Student: One leucine near the start of the target, the chagasin domain of a Nocardia proteinase inhibitor I42 protein, meets both CDR2 and CDR3 of this nanobody. Here are the sequences, numbered sequentially along each chain.

Target: MVRMTLTATVGEVFEIDLKSTPTTGYRWQPTDLPAGIELTESTFTPIPDAEPGDGGTQHFRLRGTTRGHYTIEFRLERSWNNEAVDTHTTDIDIT

Starting nanobody: QVQLQESGGGLEQAGDSLRLSCAASGLTISRYAMGWFRQAPGKEREFVAYIGSSGSLTYYTNSVKGRFTISRDNAKNTVYLQMNSLKPEDTAVYYCARLLYFTGLEEASEYIYWGQGTQVTVSS

The two are predicted to dock like this:
């Protein structure tokens, strides 16, 4: 099965928004970003009126600095032991 | 109250072009990714195109690649779908919606604030 490939423009910031529950100790982290892709900002927005255990969104802002084909991987890890419990992989053409 | 209003649909012939608009009120779309879906009679809504909040990141279902272009004008709070080289199989009601999470970009259940849709009919 062919994974989907998204397209972004070189030099322009793009966003990947992932569902996260960091109050339970799990956060997404980019893993080994390829040369030619840079992370410009990483933020978190909780759901409105969050209580302990509620989640939110991790916002990753990235930029492709060189045209090419890249794979960006995120791992969902426990913050205290870095145990990975999930991964998300995105293929991107920077044009 | 949040509303998305699709417009620009109509009756076209194969090979024609048409541009759809999705105007938002009650929601500032510049912070959100958006998508277009379509629904033909007797079928489920199917994913057509995705655009990230900045307008840079895009993705299309295979049947429309090279023919359709999604774009946005955040200053006008509007998303567009330019449809070129229309085919009879493009006949459907077209909907726009706001995506919740990137991992669900092809899944209609991961979108909210659906508009009422605009009919596109393409005759041969």
């Amino acid at each position: 099965m062919v994974r989907m490939t998204l397209t972004a423009t070189v030099g322009e910031v793009f966003e990947i928004d992932l569902k996260s529950t960091p109050t339970t100790g799990y956060r997404w982290q980019p893993t080994d970003l390829p040369a030619g892709i840079e992370l410009t900002e990483s933020t978190f927005t909780p759901i409105p009126d969050a209580e302990p255990g509620d989640g939110g969104t991790q916002h990753f802002r990235l930029r492709g600095t060189t045209r090419g084909h890249y794979t960006i991987e995120f791992r969902l890890e426990r913050s205290w032991n870095n145990e990975a419990v999930d991964t998300h992989t995105t293929d991107i053409d920077i044009t | 109250q949040v509303q998305l209003q699709e417009s620009g649909g109509g009756l076209e012939q194969a090979g024609d072009s048409l541009r759809l608009s999705c105007a938002a009120s009650g929601l500032t779309i510049s912070r959100y990714a958006m998508g277009w879906f379509r629904q033909a009679p007797g079928k489920e809504r199917e994913f057509v195109a995705y655009i990230g909040s900045s307008g840079s990141l895009t993705y299309y279902t295979n049947s429309v690649k090279g023919r359709f272009t999604i774009s946005r004008d955040n200053a006008k709070n509007t998303v567009y779908l330019q449809m070129n080289s229309l085919k009879p199989e493009d006949t459907a009601v077209y909907y726009c919606a706001r995506l919740l999470y990137f991992t669900g970009l092809e899944e209609a259940s991961e979108y909210i604030y659906w508009g009422q849709g605009t009919q596109v009919t393409v005759s041969s």

Tutor: That is Leu6, on a strand. All structures and binding outcomes here are computed, not measured. Each variant is built on, and compared with, the best design so far, the incumbent.

Student: Are the binder mutations S54Q, L57Y and Y101W expected to enhance or reduce affinity?

Tutor: Expected to reduce it greatly, leaving no reliable pose. In CDR2, Ser54 hydrogen-bonds to the target's Val13 backbone and Leu57 nestles against target Leu6, Phe14 and Ile92. In CDR3, Tyr101 meets target Lys19 and Thr57. Any of the larger replacements might crowd these contacts.

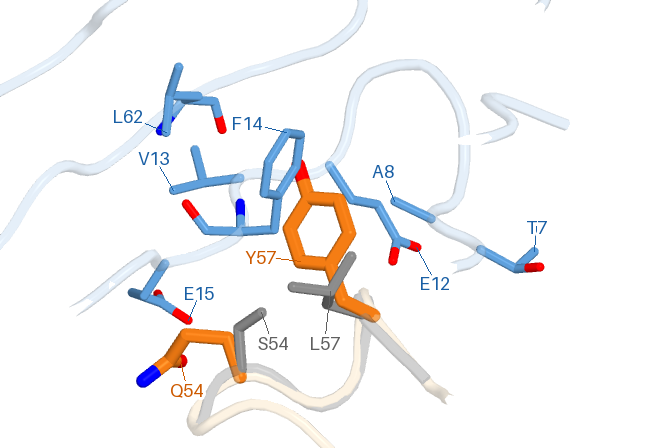
L57Y and S54Q overlaid on the earlier pose near target Val13 and Phe14, with old side chains gray, new ones orange and target residues blue. The close-ups each come from a single predicted structure, whose polar contacts are dashed; the text follows the consensus of the predictions, so the two can differ.

Student: Do S53G, L57F and F102G reduce affinity?

Tutor: Yes, predicted affinity falls sharply, and placement becomes uncertain. Glycine removes both CDR2 Ser53's hydrogen bond to target Glu15 and CDR3 Phe102's ring, which covers target Leu6, Ile16, His88 and Thr90. The bulkier Phe57 may also contribute.

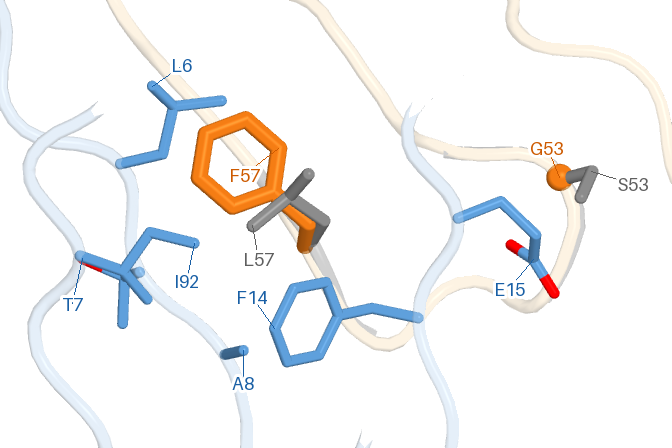
L57F and S53G overlaid on the earlier pose near target Leu6, Phe14 and Glu15.

Student: Could L105F weaken the interaction?

Tutor: Yes, it likely does. This CDR3 leucine touches target Met4, and phenylalanine reaches Leu6 too, so the contacts don't explain the loss.

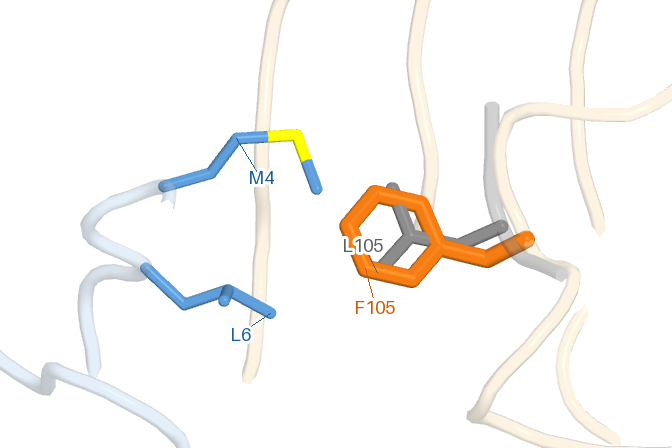
L105F beside target Met4 and Leu6.

Student: Is E106W expected to help or hurt?

Tutor: Expected to hurt badly. Glu106 in CDR3 rests against target Met4. Tryptophan ought to suit methionine, yet no dependable pose emerges.

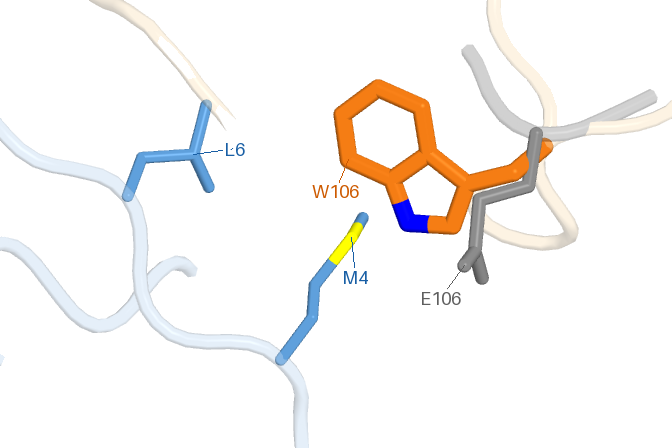
E106W overlaid on the earlier pose near target Met4 and Leu6.

Student: Does S53D lower affinity?

Tutor: Yes, predicted affinity drops steeply, with no settled pose. Aspartate puts a negative charge where serine bonds to target Glu15, so repulsion is plausible.

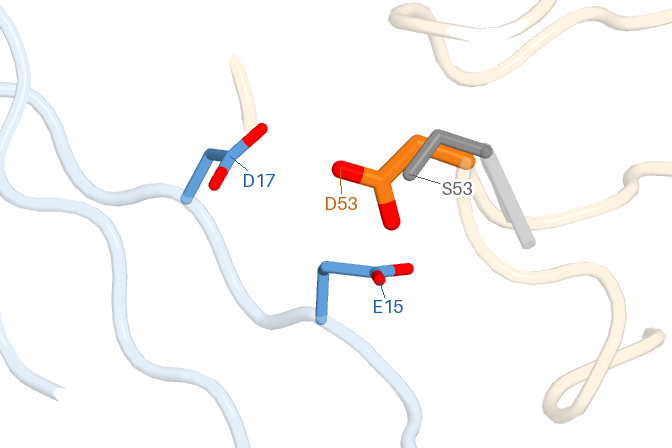
S53D overlaid on the earlier pose near target Glu15 and Asp17.

Student: Could F102L, L105F and E106W together weaken binding?

Tutor: Unlikely; they are predicted to strengthen it, and this becomes the incumbent. Leu102 keeps the backbone hydrogen bond to target Asp17 and touches Ile16 and Thr90, giving up Leu6 and His88. Phe105 covers target Met4 and Leu6, and Trp106 meets Met4. Binder Tyr101 gains target Leu18, and binder Thr103 now hydrogen-bonds to His88. Two of these mutations fare poorly alone, so perhaps the smaller Leu102 lets the loop accommodate them.

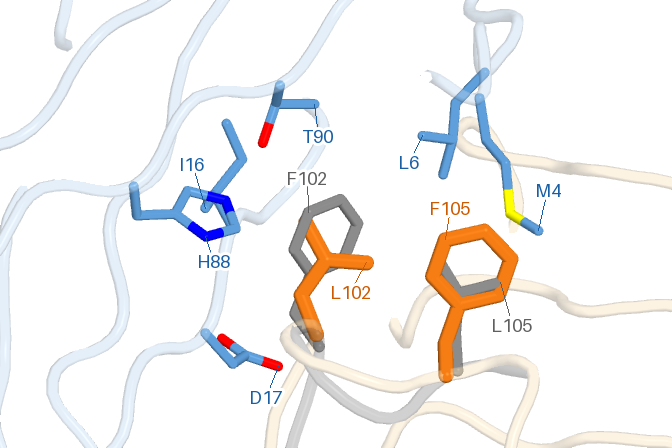
F102L and L105F among target Met4, Leu6, Ile16 and Asp17.

Student: Should T28P, L102F and F105L enhance or reduce affinity?

Tutor: A large reduction is expected, with no trustworthy pose. Thr28 in CDR1 has no steady target contact. The reversions recreate the CDR3 of the lone E106W variant, suggesting Trp106 depends on its neighbours, though the proline could also matter.

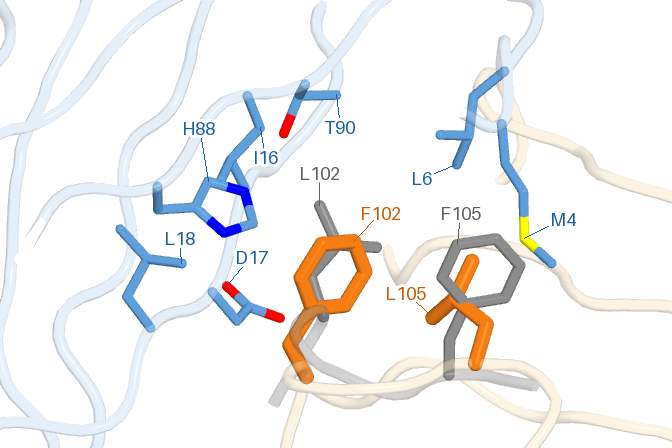
L102F and F105L overlaid on the earlier pose near target Met4, Leu6 and Ile16.

Student: Do R31I and S53D cost affinity?

Tutor: Yes, heavily in the prediction, and the pose is unresolved. Arg31 in CDR1 only grazes target His59, while Asp53 again replaces Glu15's hydrogen-bond partner with a like charge, the likelier cause.

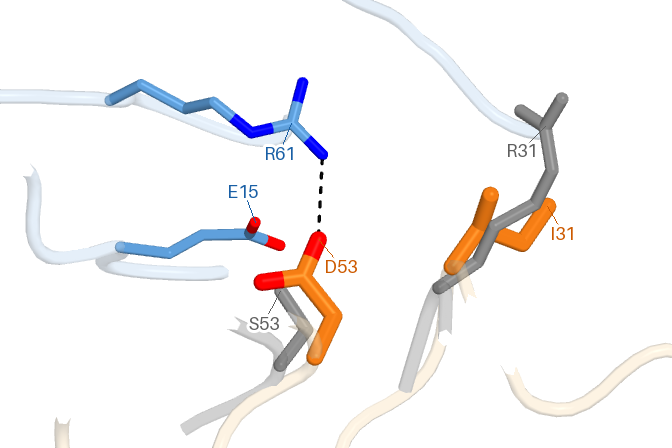
S53D and R31I with target Glu15 and Arg61.

Student: Could T58I weaken the interaction?

Tutor: Unlikely; modelled binding stays similar, and the incumbent stands. This CDR2 position pairs backbone to backbone with target Thr7, which isoleucine does equally well.

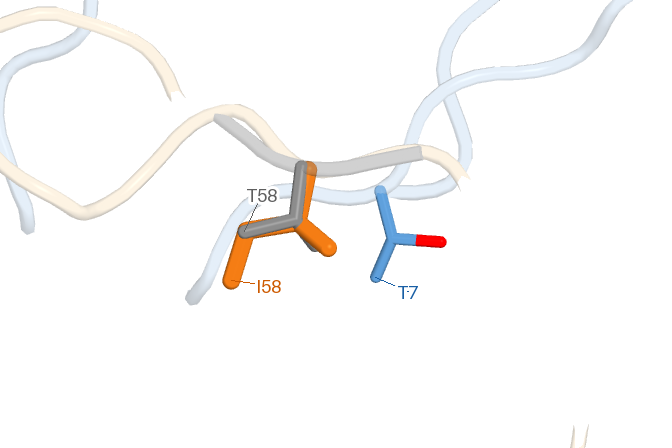
T58I beside target Thr7.

Student: Which way are S54F and T58K expected to move affinity?

Tutor: Upward, and both are carried forward. Phe54 trades serine's hydrogen bond for packing against target Val13, Glu15 and Arg61. Lys58 keeps the Thr7 pairing, while Leu102 slips off target Thr90. The ring's broader contact may explain the gain, but neither mutation is isolated.

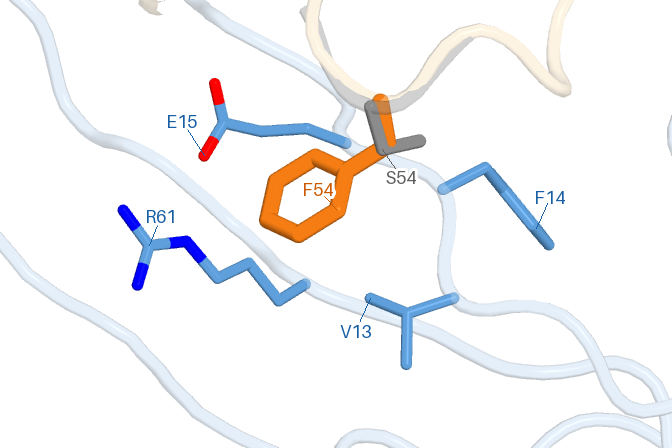
S54F against target Val13, Glu15 and Arg61.

Student: Do Y50R, S56K and T103Y reduce affinity?

Tutor: Yes, computed affinity plunges, without a credible pose. In CDR2, Tyr50 touches target Leu6, and Ser56 hydrogen-bonds to target Glu12 and the Thr9 backbone. Thr103 bonds to target His88. Charge beside leucine, or bulk replacing either small hydroxyl residue, could be responsible.

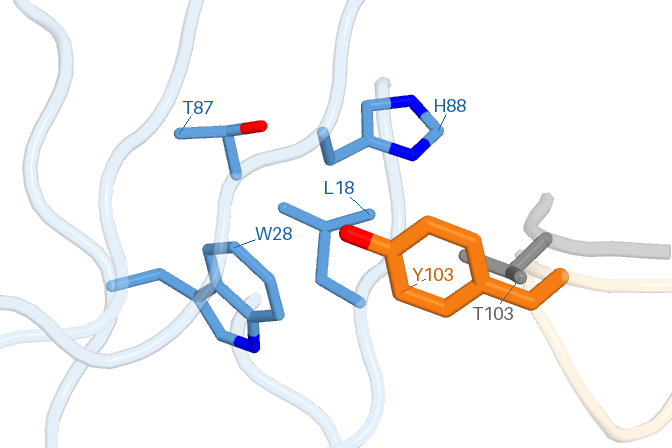
T103Y overlaid on the earlier pose near target Leu18 and His88.

Student: Could F105Y weaken binding?

Tutor: Yes, it likely weakens it severely, leaving the pose uncertain. Only a hydroxyl is added, which probably sits poorly against the target's nonpolar Met4 and Leu6.

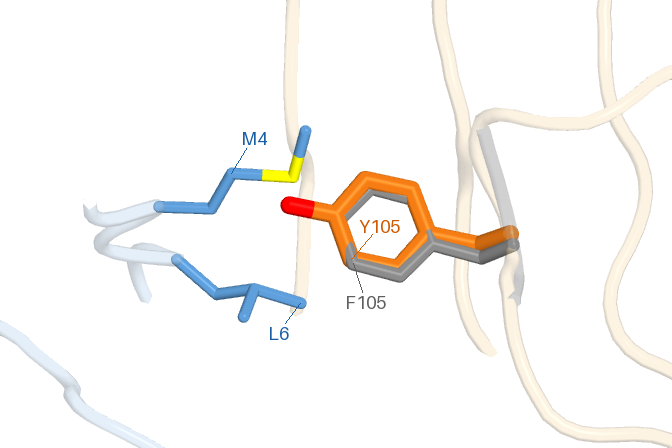
F105Y overlaid on the earlier pose near target Met4 and Leu6.

Student: Is W106Y expected to be enhancing or reducing?

Tutor: Expected to be reducing. Tyrosine still touches target Met4, but its smaller ring may cover it less well.

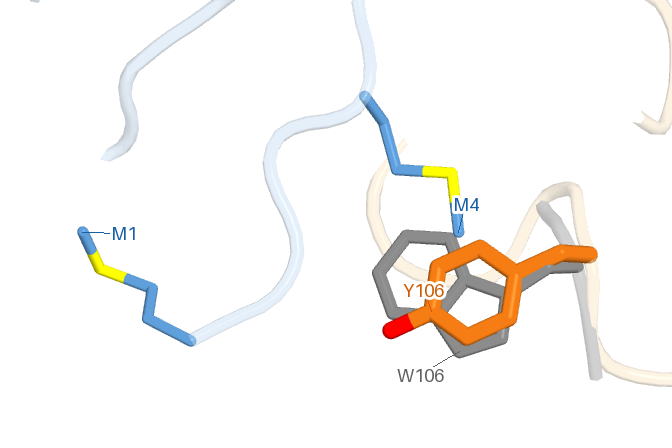
W106Y near target Met1 and Met4.

Student: Does Y50L lower affinity?

Tutor: No, predicted affinity rises, making this the incumbent. Leu50 only brushes target Leu6, but binder Leu102 now reaches that residue, perhaps using the freed room. The gain comes despite Ser53 losing its bond to target Glu15 and Leu57 leaving target Ile92.

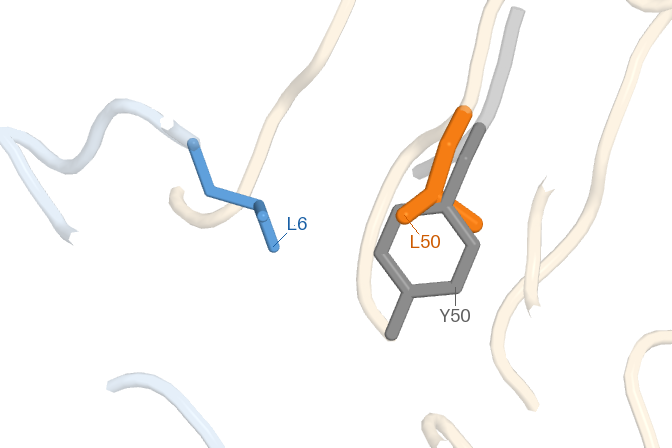
Y50L beside target Leu6.

Student: Could F54N, S56P and Y101W weaken the interaction?

Tutor: Yes, likely by a lot, and no clear pose survives. Asparagine gives up Phe54's broad surface, proline cannot donate Ser56's hydrogen bond to target Thr9, and tryptophan may fit poorly against target Leu18, Lys19 and Thr57. Their shares are unknown.

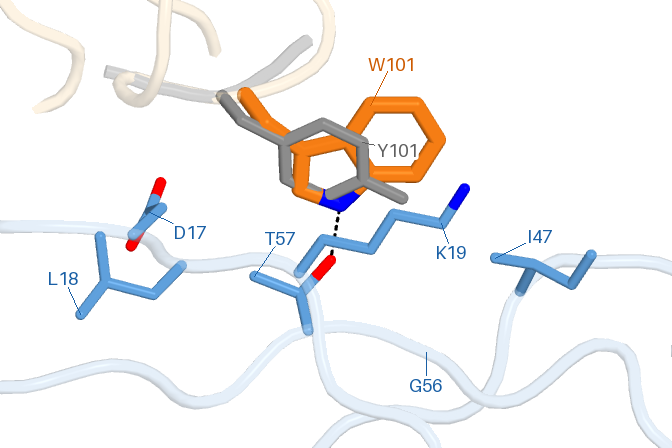
Y101W near target Leu18, Lys19 and Thr57.

Student: What is expected from L57M, Y59F and L102Q?

Tutor: A large reduction, with placement in doubt. Leu57 touches target Leu6 and Phe14, and CDR2's Tyr59 lies along target Met4, Thr5 and Leu6. Their replacements are conservative, so I suspect the polar glutamine, where Leu102 meets target Leu6, Ile16 and His88.

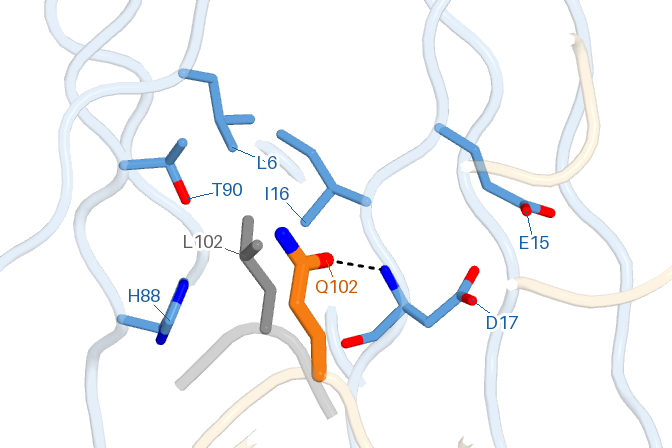
L102Q among target Leu6, Ile16 and His88.

Student: Does F105L reduce affinity?

Tutor: Yes, predicted affinity falls sharply, and the pose becomes unreliable. Phe105 spans target Met4 and Leu6, whereas the original leucine reaches only Met4. Leucine is preferred in the starting loop, so the ring's value apparently depends on its surroundings.

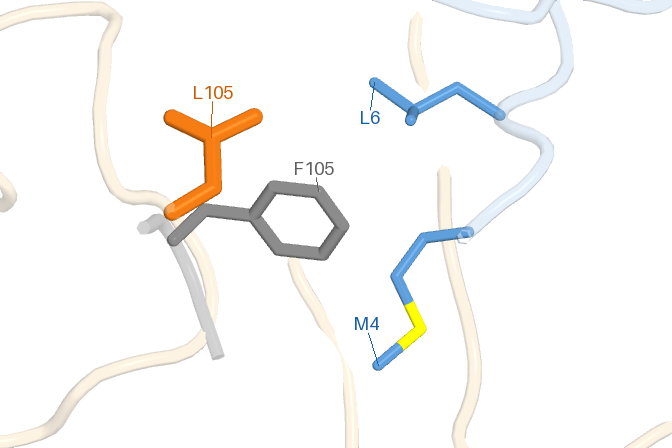
F105L overlaid on the earlier pose near target Met4 and Leu6.

Student: Could F54L weaken binding?

Tutor: Unlikely; it should stay similar in the model, so Phe54 remains. Leucine keeps target Val13 and Arg61 and exchanges Glu15 for Phe14, suggesting that nonpolar bulk matters more than aromaticity.

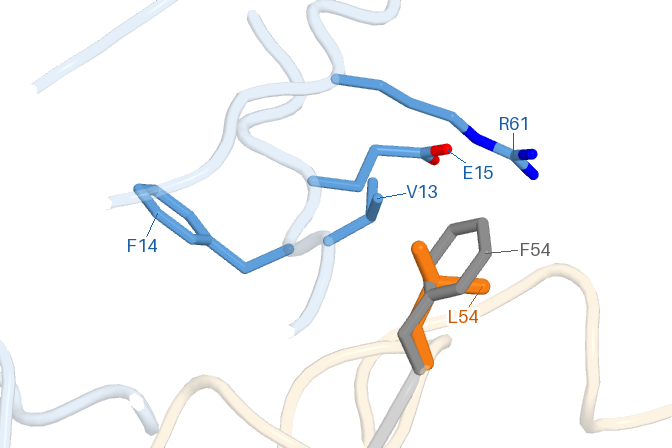
F54L beside target Val13, Phe14 and Arg61.

Student: Are F54S, L102F and T103D expected to raise or lower affinity?

Tutor: Expected to lower it greatly, with no convincing pose. Serine surrenders the packing against target Val13 and Arg61, phenylalanine may crowd the revised CDR3, and aspartate alters the hydrogen-bond partner of target His88. None can be singled out.

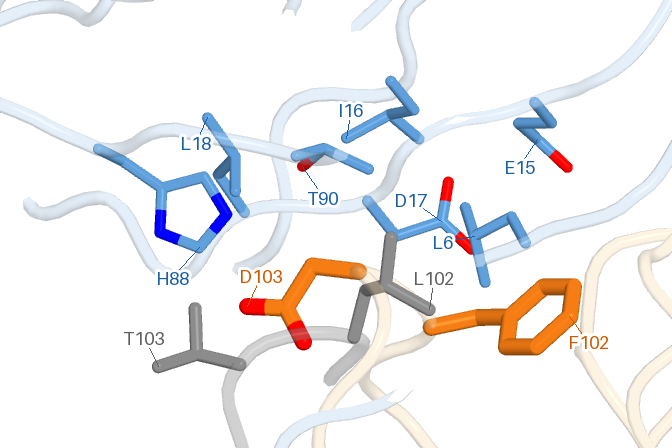
L102F and T103D near target Leu6, Ile16 and His88.

Student: Which design comes out best overall?

Tutor: The one carrying Y50L, S54F, T58K, F102L, L105F and E106W. It is predicted to bind far better than the start, with a confidently modelled interface.

Final nanobody: QVQLQESGGGLEQAGDSLRLSCAASGLTISRYAMGWFRQAPGKEREFVALIGSFGSLKYYTNSVKGRFTISRDNAKNTVYLQMNSLKPEDTAVYYCARLLYLTGFWEASEYIYWGQGTQVTVSS

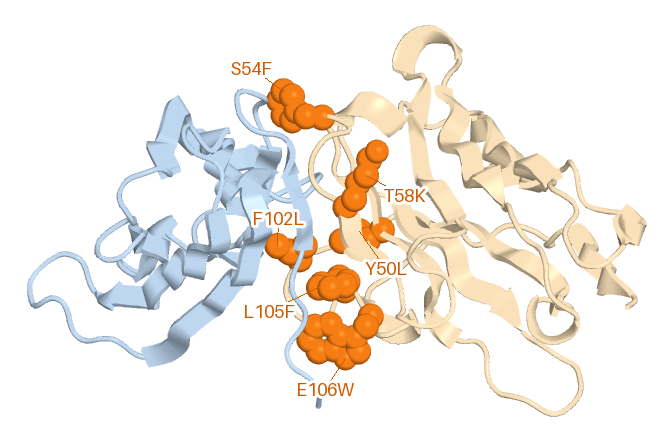
The final complex, with the target pale blue, the binder pale orange and the changed side chains as orange spheres.

Student: So what does this target want from a binder?

Tutor: The predictions favor nonpolar cover around target Met4 and Leu6, from binder Leu57, Tyr59, Leu102, Phe105 and Trp106, with the last three introduced together. They prefer leucine to tyrosine at binder position 50, and accept phenylalanine or leucine at 54, against target Val13 and Arg61.

Backbone hydrogen bonds join binder 58 to target Thr7, with some freedom of side chain, and binder 102 to target Asp17. The favored design also keeps small hydroxyl residues at binder 56 and 103, facing target Thr9 and His88, and Tyr101 against target Leu18 and Lys19.

The predictions disfavor aspartate at binder 53 near target Glu15, tyrosine at 105 or 106, and adding either large CDR3 ring alone to the starting loop.